# Questions About a Binder for a Flavobacterial Mut7-C Protein

Q: What chemical problem does this site pose?

A: It mixes opposites. The target is the Mut7-C RNAse domain-containing protein from Flavobacteriaceae. One of its helices bristles with arginine and lysine but also shows greasy side chains. Beside it runs a strand whose backbone can pair with a strand from a partner, and a second helix offers several leucines close to more arginine. A binder must answer positive charge, cover grease and leave room for the backbones to meet. Here the binder is a minibinder of 83 residues.

Q: How are the effects known?

A: Only by computation. Nothing has been measured in a lab: the structures are modelled, and each effect is called from how a structure prediction model rates the interface. Every round changes the incumbent, the best design so far.

Target sequence: MASATLNRRLRKFSESLFSKYKRSNKLPSTIIGVEHHEIQAVDHSGKYPKDLCTKLETELLKIAPLGEKGIDNYVGCCCEVRASNQLILLRLSIPISDLKFTRAIRPRTGQTIKRCQNCKQVFG

Starting binder, the first incumbent: MTVRIRGDDFTIEVVDDEPTVSSTASTLDYDTIADAIVDSDYENILAFAADPSDTGSSLTVRLLLKDDDSDDYVEVEVTLELQ

## 1. I45V/A47D

Q: In the binder, I45 sits in a loop and its backbone hydrogen-bonds to the target's R9. A47, on the neighboring strand, packs against the target's A41 and Q86. How's binding affected by I45V/A47D?

A: Very negatively, by prediction. The model finds no docking it trusts, so the new contacts are unknown and the incumbent stays. A likely reason is that D47 puts a charge where a small, apolar side chain had packed, though the pair was tested together.

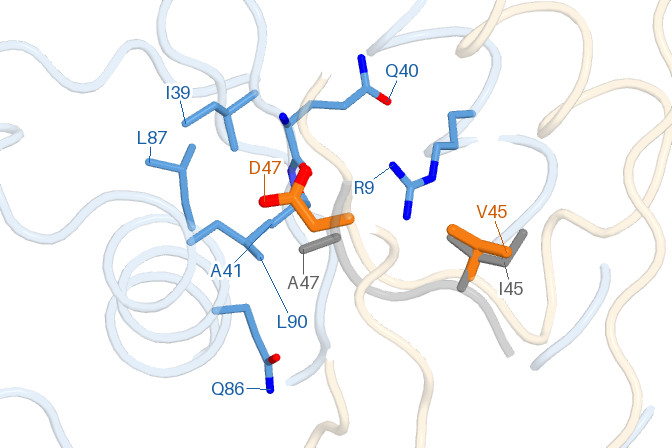
I45V/A47D laid onto the earlier design's pose, old side chains gray, new ones orange, and target residues including R9, A41 and Q86 blue. The close-ups each come from a single predicted structure, whose polar contacts are dashed; some don't hold up in repeat predictions, and the text doesn't count them.

## 2. Y30E/F48Y

Q: The binder's helix residue Y30 packs on the target's E38 and I39 and hydrogen-bonds to Q40. F48, on a strand, packs on R9 and Q40 while its backbone pairs with Q40's. Would Y30E/F48Y be considered an affinity-maturing change?

A: No, it is predicted to erode affinity badly. No reliable pose emerges, and the incumbent is kept. E30 gives up an aromatic ring and brings a negative charge near the target's E38, which may be the main cost, but F48Y can't be cleared.

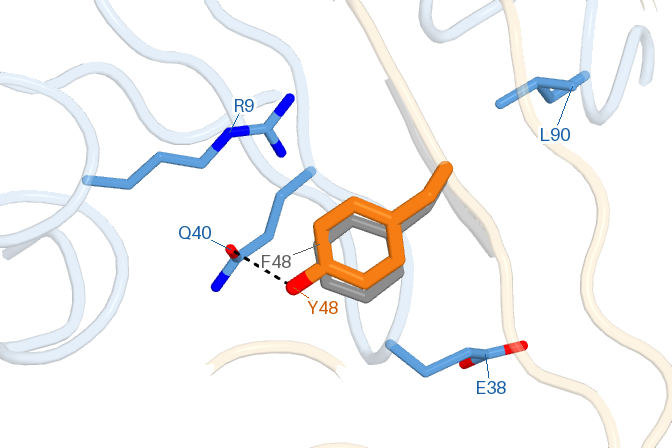
F48Y, with the target's R9, E38, Q40 and L90.

## 3. R62D/L64E

Q: These two binder residues share a strand. R62's side chain hydrogen-bonds to the backbone of the target's L90 and packs on it, despite lying near R91, a like charge. L64 packs on Q86 and L90. Does R62D/L64E strengthen how the binder holds onto the target?

A: No, binding is expected to get much weaker. The predicted docking falls apart, and the mutations are dropped. Probably two acids are a poor replacement for side chains that cover a leucine.

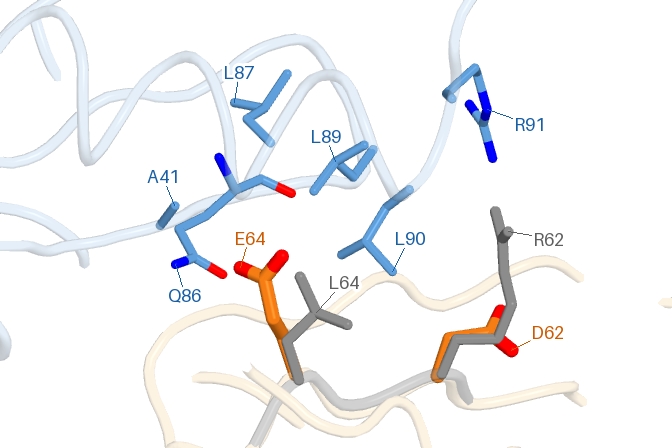
R62D/L64E laid onto the earlier design's pose, with target residues including Q86, L90 and R91.

## 4. I45M/A50R

Q: I45 is the loop residue whose backbone bonds to the target's R9. A50 lies on the binder's pairing strand, its backbone bonded to that of the target's E38. What's the binding outcome of I45M/A50R?

A: A large predicted reduction. The model offers no dependable pose, so the incumbent stands. R50 could in principle attract E38, so charge doesn't explain the loss; the bulk of a long side chain at a tight backbone pairing might.

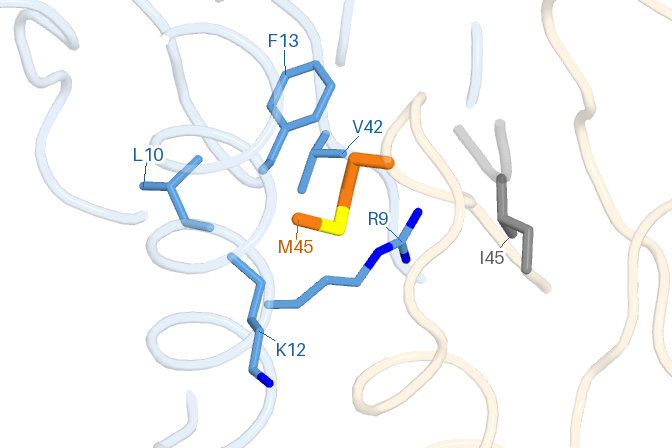
I45M laid onto the earlier design's pose, with target residues including R9, K12, F13 and V42.

## 5. F48Q/A50Y

Q: F48 packs on the target's R9 and Q40 and pairs with Q40 through its backbone; A50 pairs with E38 in the same way. How's binding affected by F48Q/A50Y?

A: Strongly for the worse, the model predicts. Again it can't settle on a docking, and neither mutation is carried forward. Q48 loses greasy surface and Y50 adds bulk beside the paired backbones; either could be to blame.

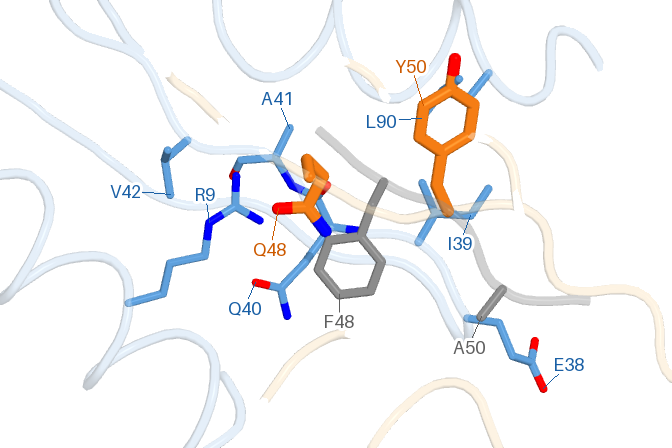
F48Q/A50Y laid onto the earlier design's pose, with target residues including R9, E38, I39 and Q40.

## 6. F48Y/L64P

Q: F48 keeps the role just described. L64, on another binder strand, packs on the target's Q86 and L90. Would F48Y/L64P be considered an affinity-maturing change?

A: No, the prediction is a severe loss of affinity. There is no trustworthy pose to read, and the incumbent remains. Proline fits poorly within a strand, so P64 may disturb the binder's own fold, but the pair doesn't separate its effect from that of Y48.

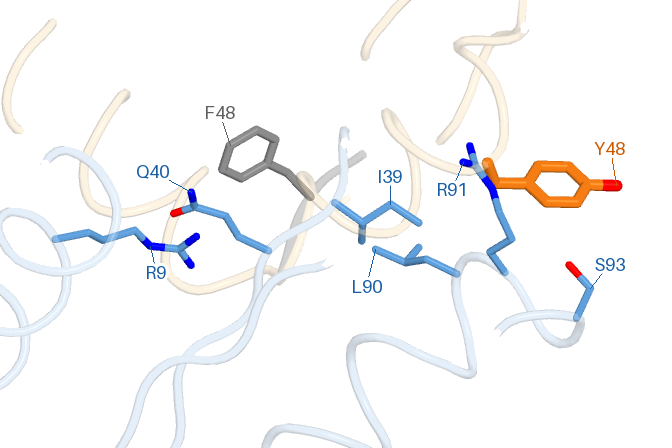
F48Y laid onto the earlier design's pose, with target residues including R9, I39, Q40 and L90.

## 7. D41G/K66R

Q: D41 is in a binder loop and K66 on a strand, and neither has a steady contact with the target. Does D41G/K66R strengthen how the binder holds onto the target?

A: Yes, binding is predicted to be stronger, and this design becomes the incumbent. R66 now forms a salt bridge with the target's D43 and a hydrogen bond to H44, though it also sits near the like-charged R82. G41 only grazes S16. The new bridge to D43 is the likelier source of the gain, without proof that G41 is idle.

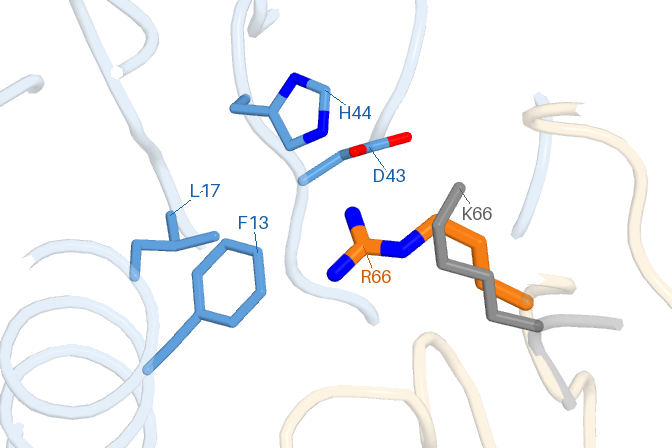
K66R, with the target's F13, L17, D43 and H44.

## 8. I37N/A49I

Q: On the binder's helix, I37 packs on the target's R9. On its pairing strand, A49 packs on I39. What's the binding outcome of I37N/A49I?

A: A steep reduction, according to the model. The docking is lost and the incumbent holds. N37 swaps a greasy side chain for a polar one, and I49 enlarges a small one; which matters more can't be told.

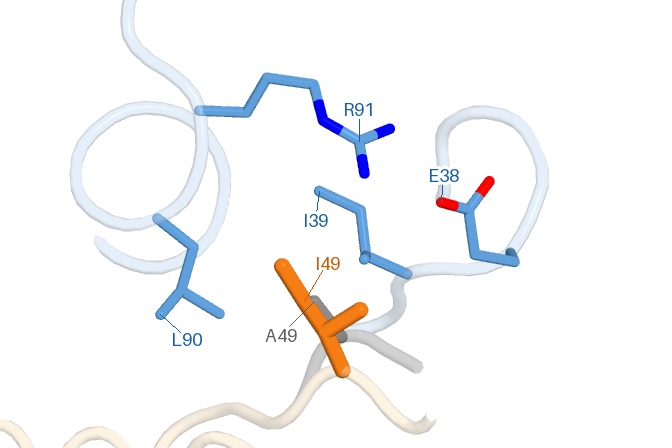
A49I, with the target's E38, I39, L90 and R91.

## 9. P52K/D68E

Q: P52, at the binder's strand, has no steady target contact. D68, in a loop, forms a salt bridge with the target's K20. How's binding affected by P52K/D68E?

A: It isn't, really, by the model's estimate. The incumbent stays as it was. E68 keeps the bridge to K20 and K52 still touches nothing steadily, which fits the flat result: the charge at 68 is the same.

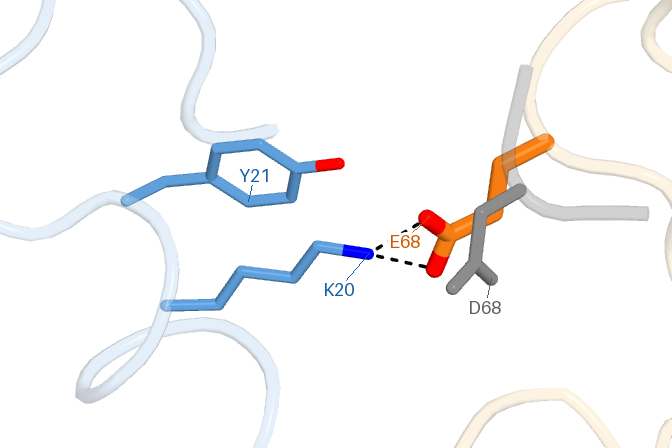
D68E, with the target's K20 and Y21.

## 10. D51E/R66A

Q: The binder's D51 forms a salt bridge with the target's R91. R66, gained in round 7, bridges to D43 and hydrogen-bonds to H44. Would D51E/R66A be considered an affinity-maturing change?

A: No, it is predicted to erode affinity, and the incumbent is retained. E51 preserves the bridge to R91, while A66 touches nothing steadily. Elsewhere, the binder's Y73 starts packing on Q86 but drops a hydrogen bond to the target's own D51. The lost charge at 66 is the likeliest cause.

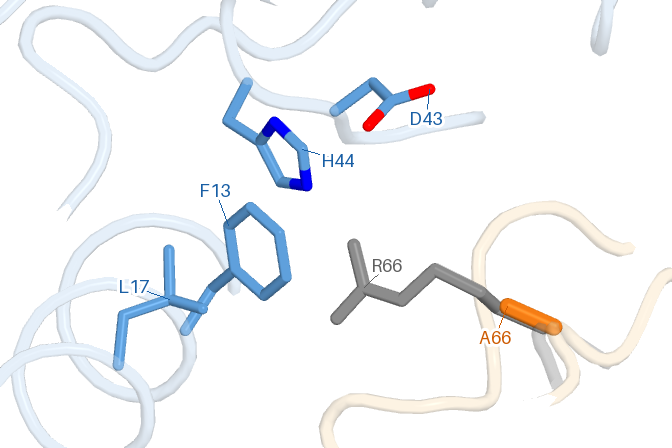
R66A, with the target's F13, L17, D43 and H44.

## 11. L46G/F48I

Q: L46 bonds through its backbone to the target's R9 and V42, and its side chain packs on Q86. F48 packs on R9 and Q40 and pairs with Q40's backbone. Does L46G/F48I strengthen how the binder holds onto the target?

A: Yes, the model expects tighter binding, and both mutations join the incumbent. G46 keeps only the bond to R9; I48 keeps its pairing and packing with Q40. Nearby, A47 gains a backbone bond to Q86 and packing on L90 but leaves A41, and D35 gains a hydrogen bond to T5. R66's bond to H44 and Y73's to D51 disappear. With contacts both won and lost, the tally doesn't explain the gain.

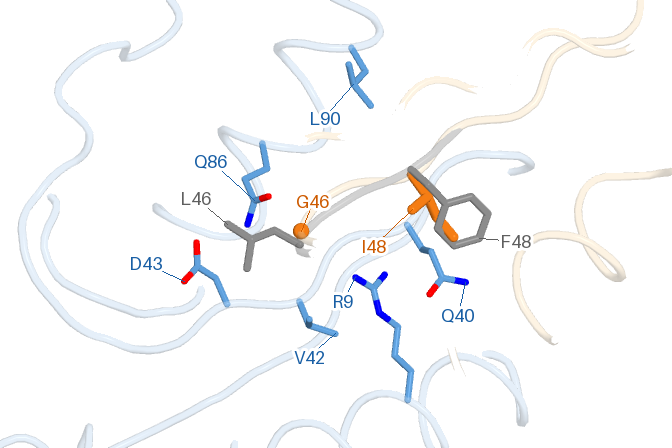
L46G/F48I, with target residues including R9, Q40, V42 and Q86.

## 12. E43I/S70T

Q: E43, in a binder loop, packs on the target's F13 and S16 and forms a salt bridge with K20. S70, in another loop, just brushes K50. What's the binding outcome of E43I/S70T?

A: A predicted improvement, which makes a new incumbent. I43 gives up the salt bridge but packs on F13, S16, L17 and K20, while T70's backbone bonds to K50. Greasy contact with F13 and L17 may outweigh the lost charge pair, though T70 could share the credit.

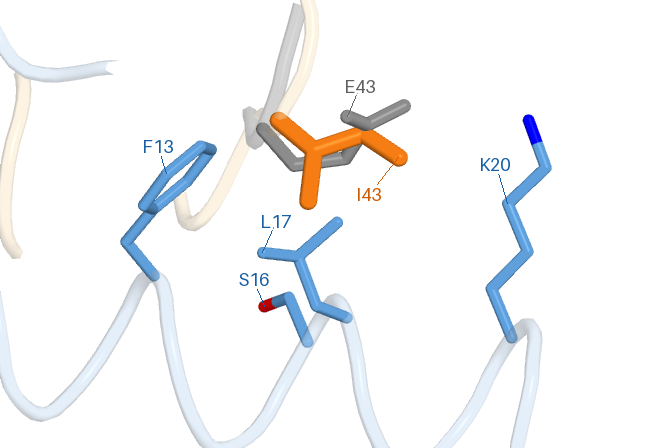
E43I, with the target's F13, S16, L17 and K20.

## 13. I48V/A50E

Q: I48 packs on the target's Q40 and pairs with its backbone; A50 pairs with E38's. How's binding affected by I48V/A50E?

A: Very negatively, in the model's view. No firm docking survives, so the incumbent is unchanged. V48 is a mild trim, which makes the larger E50 the likelier culprit, but the two aren't separated.

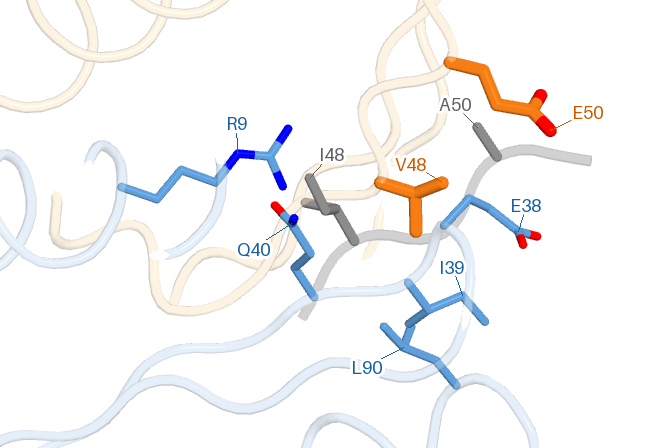
I48V/A50E, with target residues including E38, I39 and Q40.

## 14. I37Y/A50I

Q: In the incumbent, I37 lightly touches the target's R9, and A50 still pairs with E38's backbone. Would I37Y/A50I be considered an affinity-maturing change?

A: No, a heavy loss of affinity is predicted. The pose can't be relied on, and both mutations are discarded. Each residue is bigger than the one it replaces, so crowding is a plausible cause at either position.

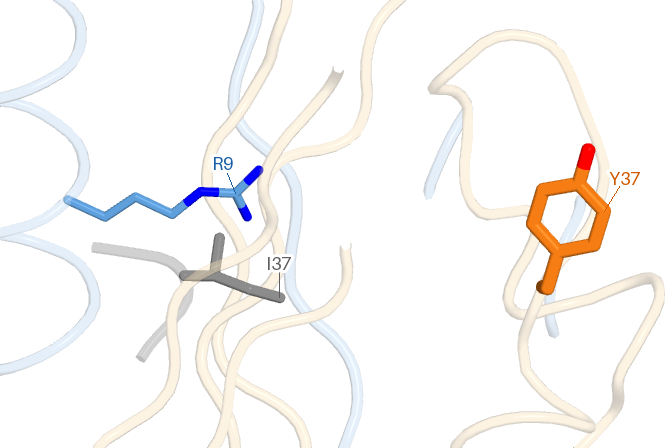
I37Y laid onto the earlier design's pose, with the target's R9.

## 15. A34S/G46W

Q: A34, on the binder's helix, skims the target's T5 and Q40. G46 bonds to R9 through its backbone. Does A34S/G46W strengthen how the binder holds onto the target?

A: No, binding is predicted to be far weaker, and the incumbent is kept. The binder shifts. W46 packs on I39, Q40 and L90, and S34 skims R9. D31 gains a salt bridge with R8, I45 packs on Q86 and D68 bonds to H44, but Y30 loses its packing on E38 and I39, and D35 its bond to T5. The large W46 probably forces the shift.

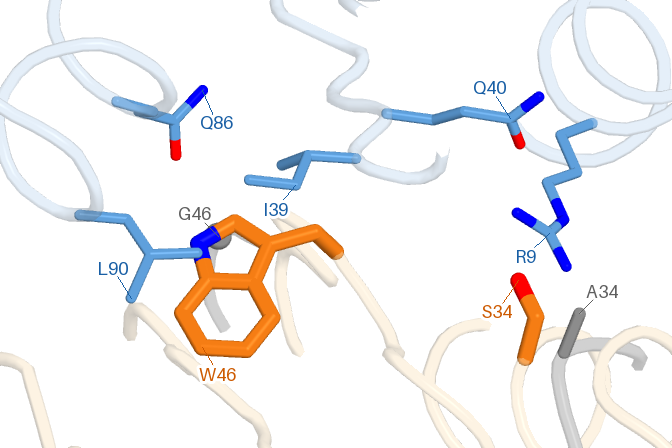
A34S/G46W, with the old binder laid onto the new pose and target residues including R9, I39, Q40 and L90.

## 16. D31R/I33V

Q: D31 and I33 lie on the binder's helix, neither in steady contact with the target. What's the binding outcome of D31R/I33V?

A: An improvement, by prediction, so both mutations are carried forward. R31 merely grazes T5, and V33 still has no steady contact. The contacts don't account for the gain.

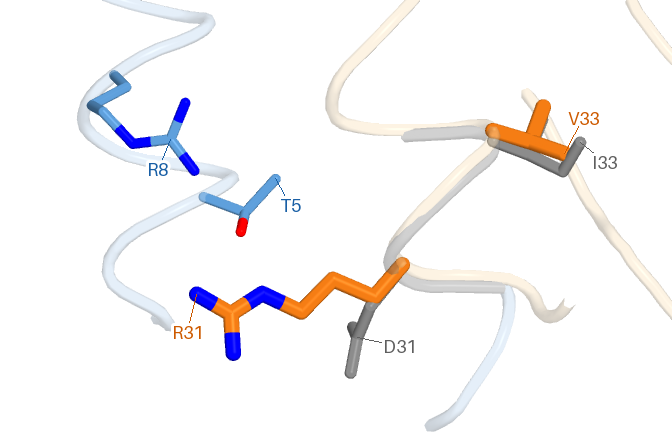
D31R/I33V, with the target's T5 and R8.

## The final design

Q: Which design ends up best?

A: The one from round 16, which also carries the mutations of rounds 7, 11 and 12. It is predicted to be far better than the start, with a confidently modelled interface.

Final binder: MTVRIRGDDFTIEVVDDEPTVSSTASTLDYRTVADAIVDSGYINIGAIAADPSDTGSSLTVRLLLRDDDTDDYVEVEVTLELQ

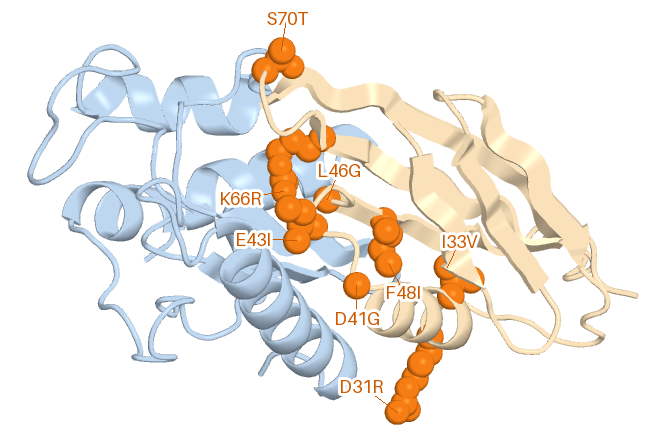
The whole final complex, target pale blue and binder pale orange, with side chains that differ from the start as orange spheres.

## What this target wants from a binder

Q: Which positions carry the interface, and what does each need?

A: The predictions favor small residues along the pairing strand. A50 fails as R, Y, E or I, always alongside another mutation, and A47 and A49 have no successful replacement. At 46, glycine arrives with a gain and tryptophan with a large loss. At 48, isoleucine is the only change that comes with a gain; Y, Q and V all come with losses.

Around that strand, the predictions favor grease over the target's grease: I43 near F13 and L17, and L64 near L90. They also favor keeping Y30 against I39 and Q40, and I37 over R9. Charge pays where it meets its opposite: R66 with the target's D43, an acid at 68 with K20, and an acid at 51 with R91.

Q: What is best avoided?

A: By these predictions, bulk on the pairing strand, acids in greasy spots and proline at 64. Most mutations were tried in pairs, so these are leanings, not proofs.